Redesigning a minibinder against a UspA domain protein

The target is a UspA domain-containing protein from Veillonellaceae.

Target sequence: MLKYKKILVPYDGSDHAKKALLHAIDLAKAGDGTTLYIASVCNMVSAMSNFDQVSIAEGCLTTKLSEDLEEQCKDDLKEAAAMIPEGVAHEELYEVGSPGPVLLNMAEEKGCDLVVMGSRGLGPLKGIFMGSVSSYMVSRSKCPVLIVK

Starting minibinder: GVEEAVEALKKLFQEYKEIEQEILNDGDAEESLEELKEKVEEYKEKLKDLDNPKIREELIKIAEMLLKQVDKAIELVRKHQ

The predicted pose of the binder on its target:
Amino acid sequence: MLKYKKILVPYDGSDHAKKALLHAIDLAKAGDGTTLYIASVCNMVSAMSNFDQVSIAEGCLTTKLSEDLEEQCKDDLKEAAAMIPEGVAHEELYEVGSPGPVLLNMAEEKGCDLVVMGSRGLGPLKGIFMGSVSSYMVSRSKCPVLIVK
Amino acid sequence: GVEEAVEALKKLFQEYKEIEQEILNDGDAEESLEELKEKVEEYKEKLKDLDNPKIREELIKIAEMLLKQVDKAIELVRKHQ
Repeated sequence: MLKYKKILVPYDGSDHAKKALLHAIDLAKAGDGTTLYIASVCNMVSAMSNFDQVSIAEGCLTTKLSEDLEEQCKDDLKEAAAMIPEGVAHEELYEVGSPGPVLLNMAEEKGCDLVVMGSRGLGPLKGIFMGSVSSYMVSRSKCPVLIVK
Repeated sequence: GVEEAVEALKKLFQEYKEIEQEILNDGDAEESLEELKEKVEEYKEKLKDLDNPKIREELIKIAEMLLKQVDKAIELVRKHQ
């Protein structure tokens, strides 16, 4: 019987990501000793539209940008953790960078043997970068990638 | 002036966003990232000429934030080739 031990689950709070997480939870329940790695990636550069001149004049733009994006990613991870039943092993991962390359690196560094992710919704702006991160993972991942629609 | 510096930094951030799409489509944008890194480093030196020290420091921090993202992207693109 095919069983996965370390599953990477990219999560950005989107409906697609929630569906993927629920599927990964089911796989972990059917597994033996499976750990879910719930991954959120903070892309600071994507906040370009928040280049606020008032915050620049006050010397606080970089702080505001960093705090807002980091808080969103941490809130996403708290939301995901709350969906996971007691008894399902999991670890939350947070990192700053470009989502595709960072997620690929996380899967490799943790030794993940499956990636479970939504077909879209992993961009810094929900619904804008449809499928590009998931396509990147499918093309580059060394382990199987399960795309949940 | 300050307005011109903000606009220049916005353009550099926009270039990085375009390179991110290149990475996702092609998987390799190392040359583009290195060229952008040089542009941002050069512009960071020009920011030192701004008169207002509070604004100067903040704009330099913004440039450094972009450089950190570019450096990490270079590292990961090289690793995954």

All structures and outcomes here come from comparing computer-predicted complexes, and none is measured.

The first design is K10F/I23V/D26E. In the binder's first helix, K10 rests on target F51 and I23 on target P101, while D26, in the following loop, grazes target R140. Against the target, this variant is predicted to perform worse than the starting sequence, which remains the working design. F10 reaches target M48, Q53 and I56, but binder V6, L9 and F13 all lose F51. V23 makes only glancing contact and E26 nothing steady. The new ring may disrupt the packing around F51, though the three effects cannot be separated.

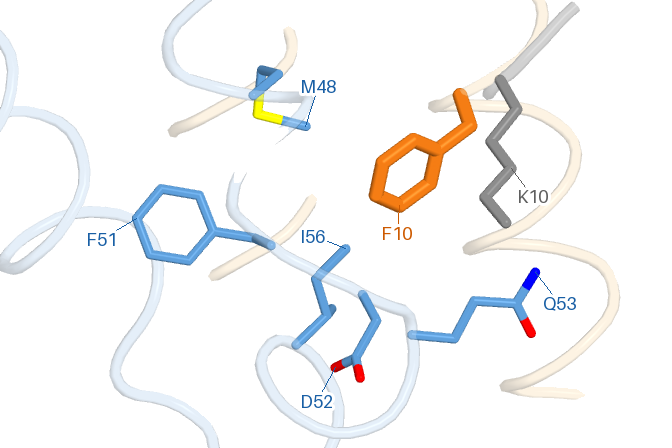
K10F near target M48, F51, Q53 and I56, with the old side chain gray, the new one orange and target residues blue. Here and below, any dashes link polar atoms that lie close in one sampled model; the discussion ignores those that don't recur across predictions.

Next comes L9M/K54E. Binder L9 lies against target F51, and K54, in the third helix, against target G59. In silico, the pair should leave affinity about where it is, so the working design stays. M9 keeps the F51 contact, as a flexible hydrophobic stand-in for leucine might. E54 has no steady partner and binder I62 loses F51, apparently at little net cost.

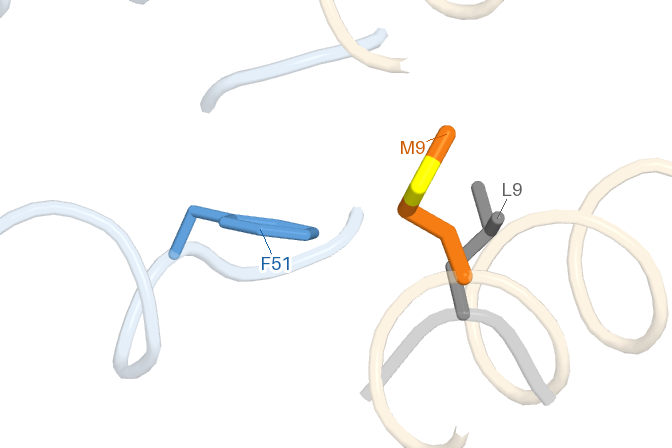
L9M beside target F51.

K10Y/E20Y/L59I replaces K10 on target F51, E20, which hydrogen bonds to target N43 and S98, and L59, which touches target I56. The modeled complex suggests much looser binding than with the working design. Y10 stays on F51, but binder F13 loses it and I59 has no stable contact. Y20 lies on target S98 and P99 without the glutamate's hydrogen bonds, so that polar site may be poorly served by a bulky ring.

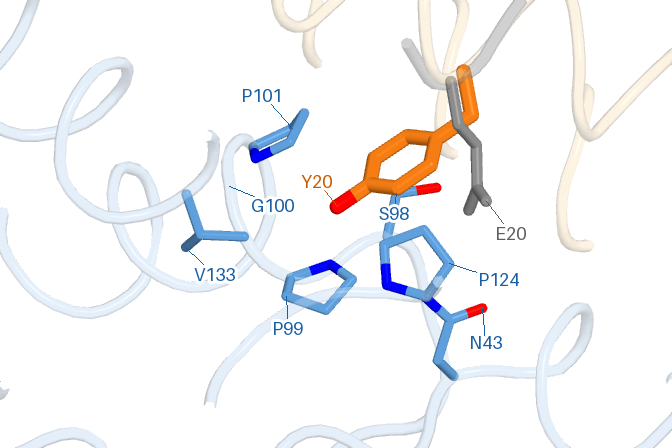
E20Y among target N43, S98, P99 and P101.

F13Y/Y16W/E20G changes one face of the first helix. F13 covers target V45, M48 and F51, Y16 touches target V45 and hydrogen bonds to S98, and E20 bonds to target N43 and S98. This variant is predicted to perform far worse than the working design. It yields no reliable pose, so any explanation is a guess: glycine cannot make the glutamate's side-chain bonds and tends to weaken helices, while both larger rings need extra room.

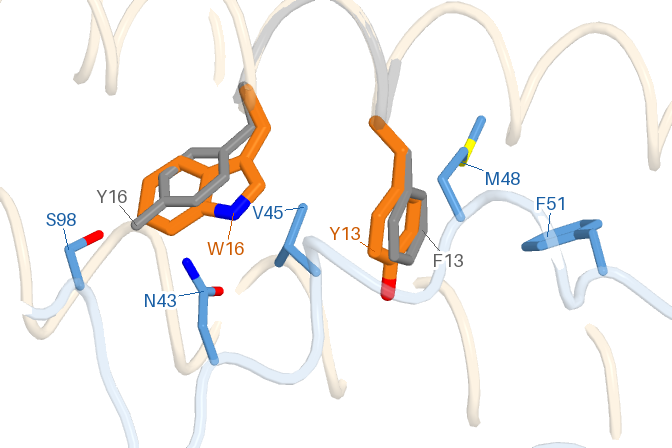
F13Y and Y16W, laid onto the earlier design's pose, near target N43, V45, M48, F51 and S98.

In L24A/L59F, the outgoing leucines touch target S132 and Y136 (L24) and target I56 (L59). In silico, these replacements should lower affinity sharply. F59 still meets I56, but A24 hardly reaches its partners. Binder I23 shifts from target P101 to Y136, and H80 trades its hydrogen bond with target E108 for one with Y136. Alanine is plausibly too short to fill the leucine's place, although F59 could contribute.

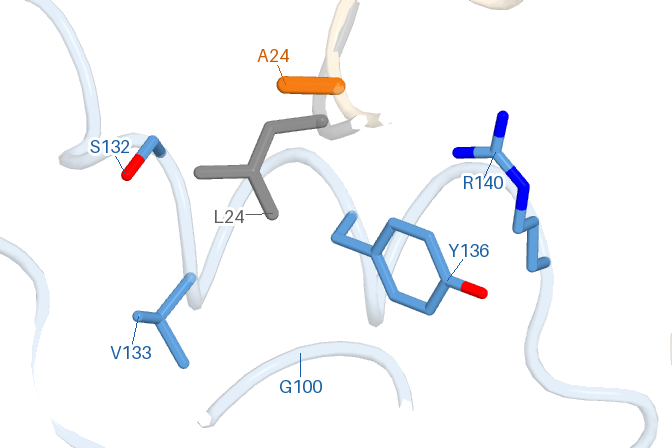
L24A facing target S132, V133 and Y136.

F13Y/L76V alters F13, on target V45, M48 and F51, and L76, which sits on target P101, V102 and N105 from the third helix. The modeled complex suggests a large loss of binding. Y13 keeps the old partners and adds target S49, while the shorter V76 loses V102 and nearby binder H80 loses P101. A hydroxyl in hydrophobic surroundings, thinner packing at position 76, or both could be responsible.

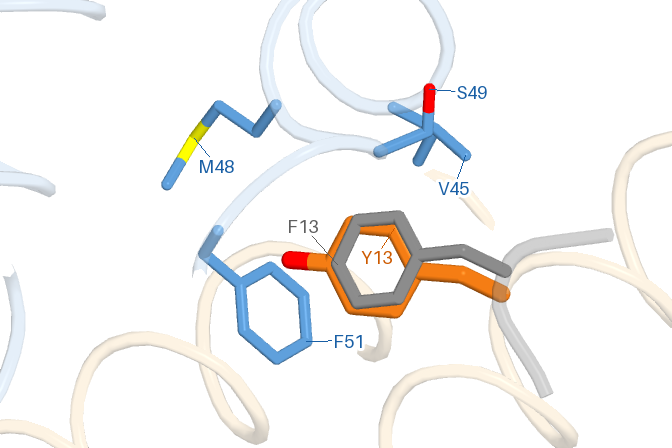
F13Y against target V45, M48, S49 and F51.

The design K10F/M65Y replaces K10 on target F51 and M65 on target M44. It is predicted to perform worse than the working design. F10 spreads over target S49, F51, Q53 and I56, and Y65 adds target S66. Yet binder V6, L9 and F13 again lose F51. Seeing this in both K10F designs suggests that the ring gains its contacts at its neighbors' expense.

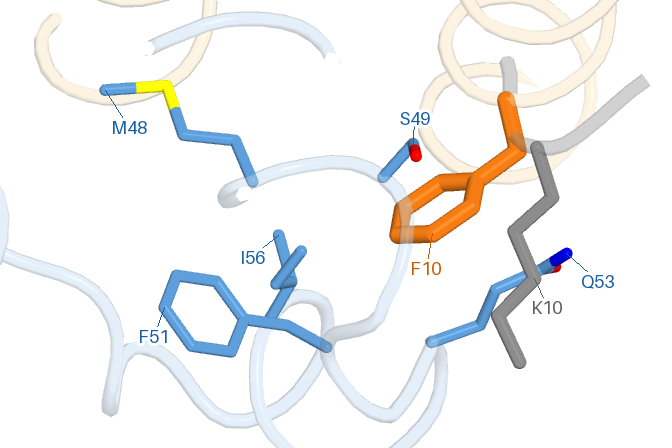
K10F among target S49, F51, Q53 and I56.

L9M/F13I changes L9, on target F51, together with F13, on target V45, M48 and F51. In silico, the pair should raise affinity, and it becomes the working design. M9 holds F51, I13 touches target V45 and S49, and binder K61 gains a hydrogen bond to target T63. Since L9M appeared earlier in a neutral design, F13I is the likelier contributor, though it is not tested alone. A compact hydrophobic side chain may let the helix sit more comfortably.

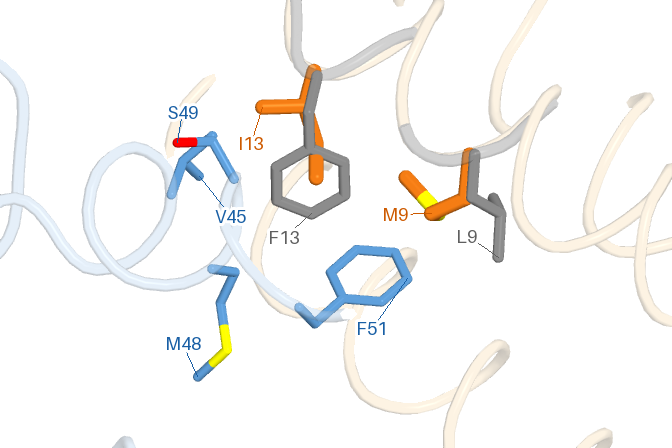
F13I and L9M near target V45, M48, S49 and F51.

E20M/E58K replaces two binder glutamates. E20 hydrogen bonds to target N43 and S98, while E58 touches target I56 and G59 and bonds to both the backbone and side chain of target T62. The modeled complex suggests far looser binding than with the working design, and no dependable pose emerges. Methionine is a poor hydrogen bond partner and lysine cannot accept bonds as a carboxylate does, so two polar anchors are probably lost together.

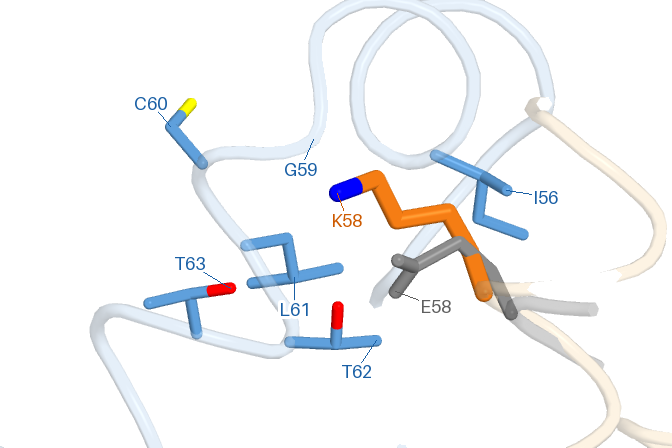
E58K near target I56, G59, C60, L61 and T62.

With V6S/M9Y, attention returns to the first helix, where V6 touches target F51 and Q53 and M9 touches F51. The variant is predicted to perform worse than the working design. S6 only brushes the target. Y9 bonds to the backbone of target M48 and touches I56, but leaves F51, as does binder K10. The new hydrogen bond seemingly fails to repay the lost hydrophobic cover.

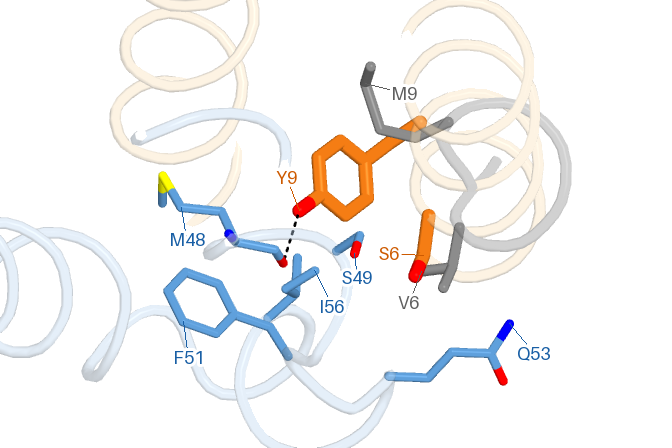
V6S and M9Y near target M48, F51, Q53 and I56.

L24D/D49G pairs a replacement at L24, on target S132 and Y136, with one at D49, a second-helix residue with no steady target contact. In silico, it should greatly lower affinity. D24 hydrogen bonds to S132 but loses Y136, and G49 stays out of contact. As with alanine, this suggests position 24 needs hydrophobic bulk, though glycine may also unsettle the second helix.

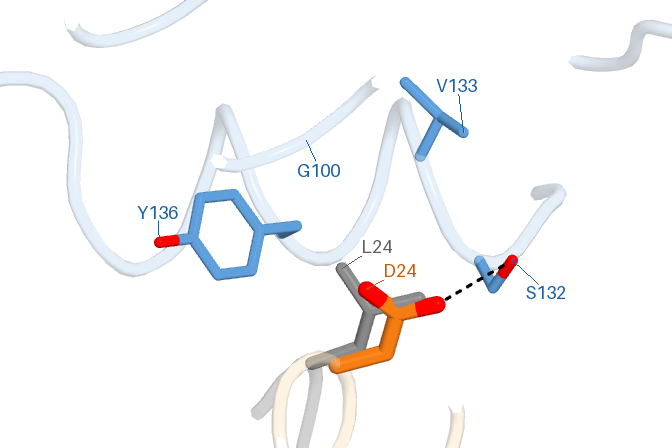
L24D beside target S132, V133 and Y136.

In K17L/I62M/A73T, binder K17 grazes target S49, I62 touches target F51 and T62, and A73 has no stable partner. The modeled complex suggests tighter binding, and all three replacements enter the working design. L17 settles on target S46, M62 spans target M48 and F51, and T73 lightly touches target S98. Binder M65 also gains target M44 and T62. Better hydrophobic packing along this stretch of the target is a reasonable explanation, but no single replacement can be credited.

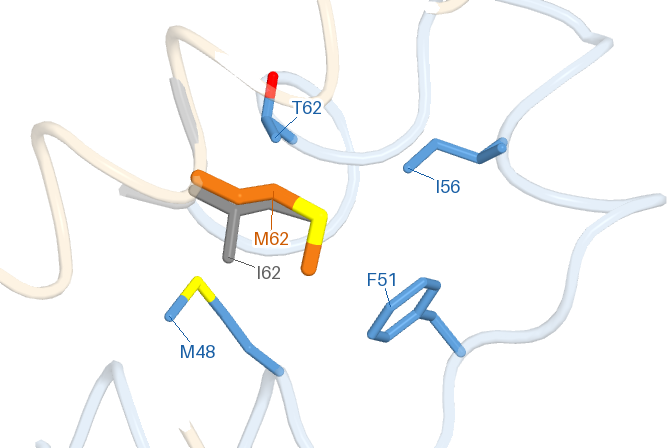
I62M among target M48, F51, I56 and T62.

D26G/D28E changes the loop after the first helix. D26 now hydrogen bonds to target S139 and forms a salt bridge with R140, while D28 has no steady contact. The variant is predicted to perform on par with the working design and is not kept. Neither new residue holds on to the target. The lost salt bridge may be worth little because it sits at the interface's edge, where water can compete.

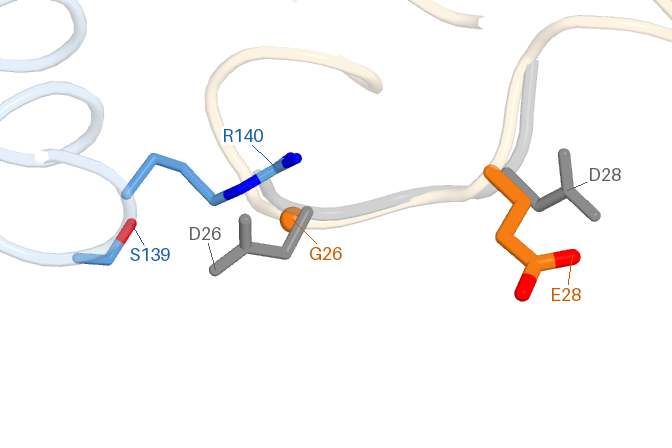
D26G and D28E near target S139 and R140.

The design I23V/K54V/M65I replaces I23 on target Y136, K54, which skims target A57 and E58, and M65 on target M44, M48 and T62. In silico, it should not appreciably alter affinity, and the working design stands. V23 and V54 make only faint contact, while I65 keeps M44 and M48. Binder Q69 swaps a hydrogen bond to the backbone of target M44 for one to S98. Small gains and losses may cancel.

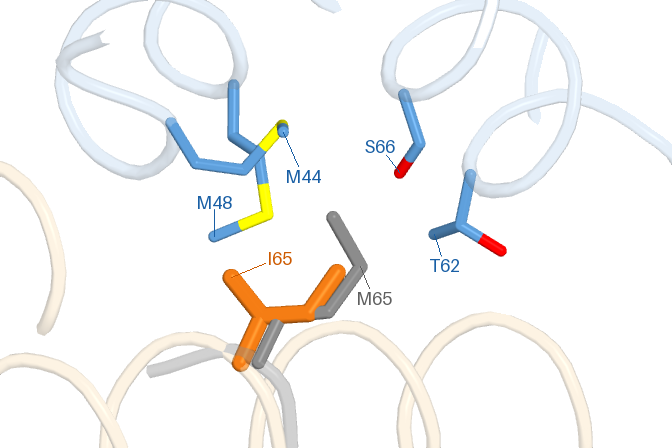
M65I near target M44, M48, T62 and S66.

M62L/L66Y/L76N runs along the third helix, where M62 touches target M48 and F51, L66 touches target V45, and L76 covers target P101, V102 and N105. The modeled complex suggests looser binding than with the working design. L62 and Y66 keep the old partners and extend their reach, but N76 retains only P101, and binder K79 loses its bond to N105. As with valine, a shorter residue at position 76 is a likely culprit, though crowding by Y66 is possible.

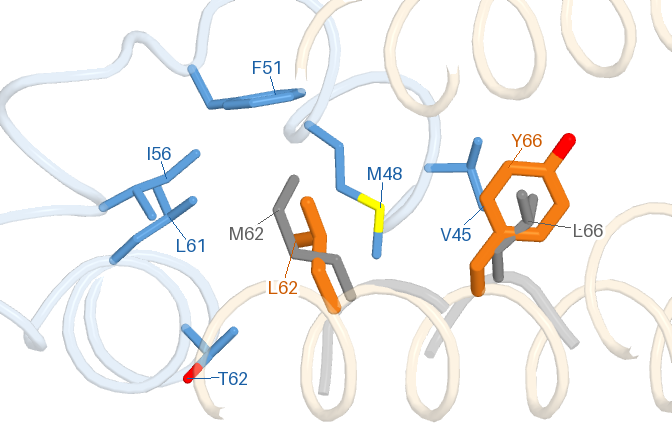
M62L and L66Y near target V45, M48, F51 and T62.

I23V/M65I revisits I23, on target Y136, and M65, on target M44, M48 and T62, leaving K54 in place. It is predicted to perform on par with the working design, which is retained. V23 again barely reaches the target, while I65 keeps all of the methionine's partners. These conservative replacements appear tolerated, and the similar result with and without K54V suggests that position 54 matters little.

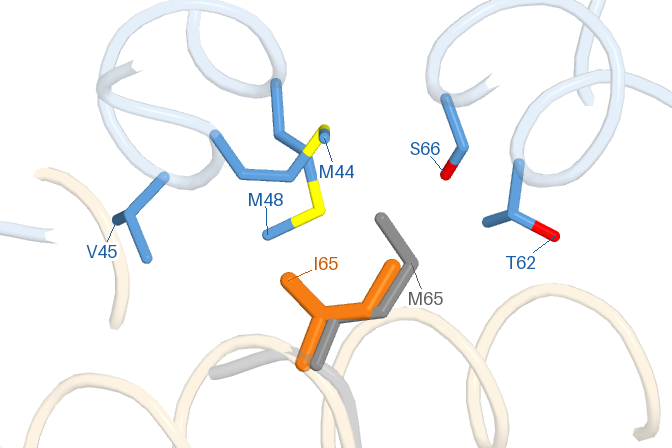
I23V/M65I's replacement M65I against target M44, M48 and T62.

The best design overall carries L9M/F13I/K17L/I62M/A73T. Its modeled interface is confident, and it is predicted to bind far better than the start.

Final minibinder: GVEEAVEAMKKLIQEYLEIEQEILNDGDAEESLEELKEKVEEYKEKLKDLDNPKIREELIKMAEMLLKQVDKTIELVRKHQ

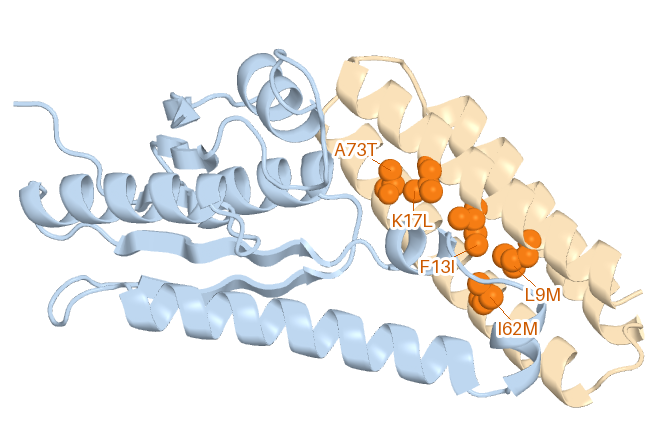
The whole final complex, with the target pale blue, the binder pale orange and side chains that differ from the start as orange spheres.

The predictions favor a binder that covers the target's hydrophobic M44, V45, M48, F51 and I56 with mostly aliphatic side chains. Binder V6, M9, K10, I13 and M62 surround F51, while L17, L59, M65 and L66 extend the packing and Y16 rests on V45. They also favor leucine at position 24, against target S132 and Y136, and at position 76, against target P101, V102 and N105.

Among polar contacts, the predictions favor keeping binder E20 on target N43 and S98, and binder E58 on target T62. Binder Q69, K72, K79 and H80 add hydrogen bonds and salt bridges, but their importance is untested. Positions 23, 26, 28 and 54 look more forgiving, and position 65 accepts isoleucine.

What the predictions disfavor is an aromatic ring at position 9 or 10, tyrosine at 13, a small or polar residue at 6, 24 or 76, and the loss of either anchoring glutamate. Because replacements always came in groups, each of these is an inference, strongest where several designs agree, as at positions 10, 20, 24 and 76.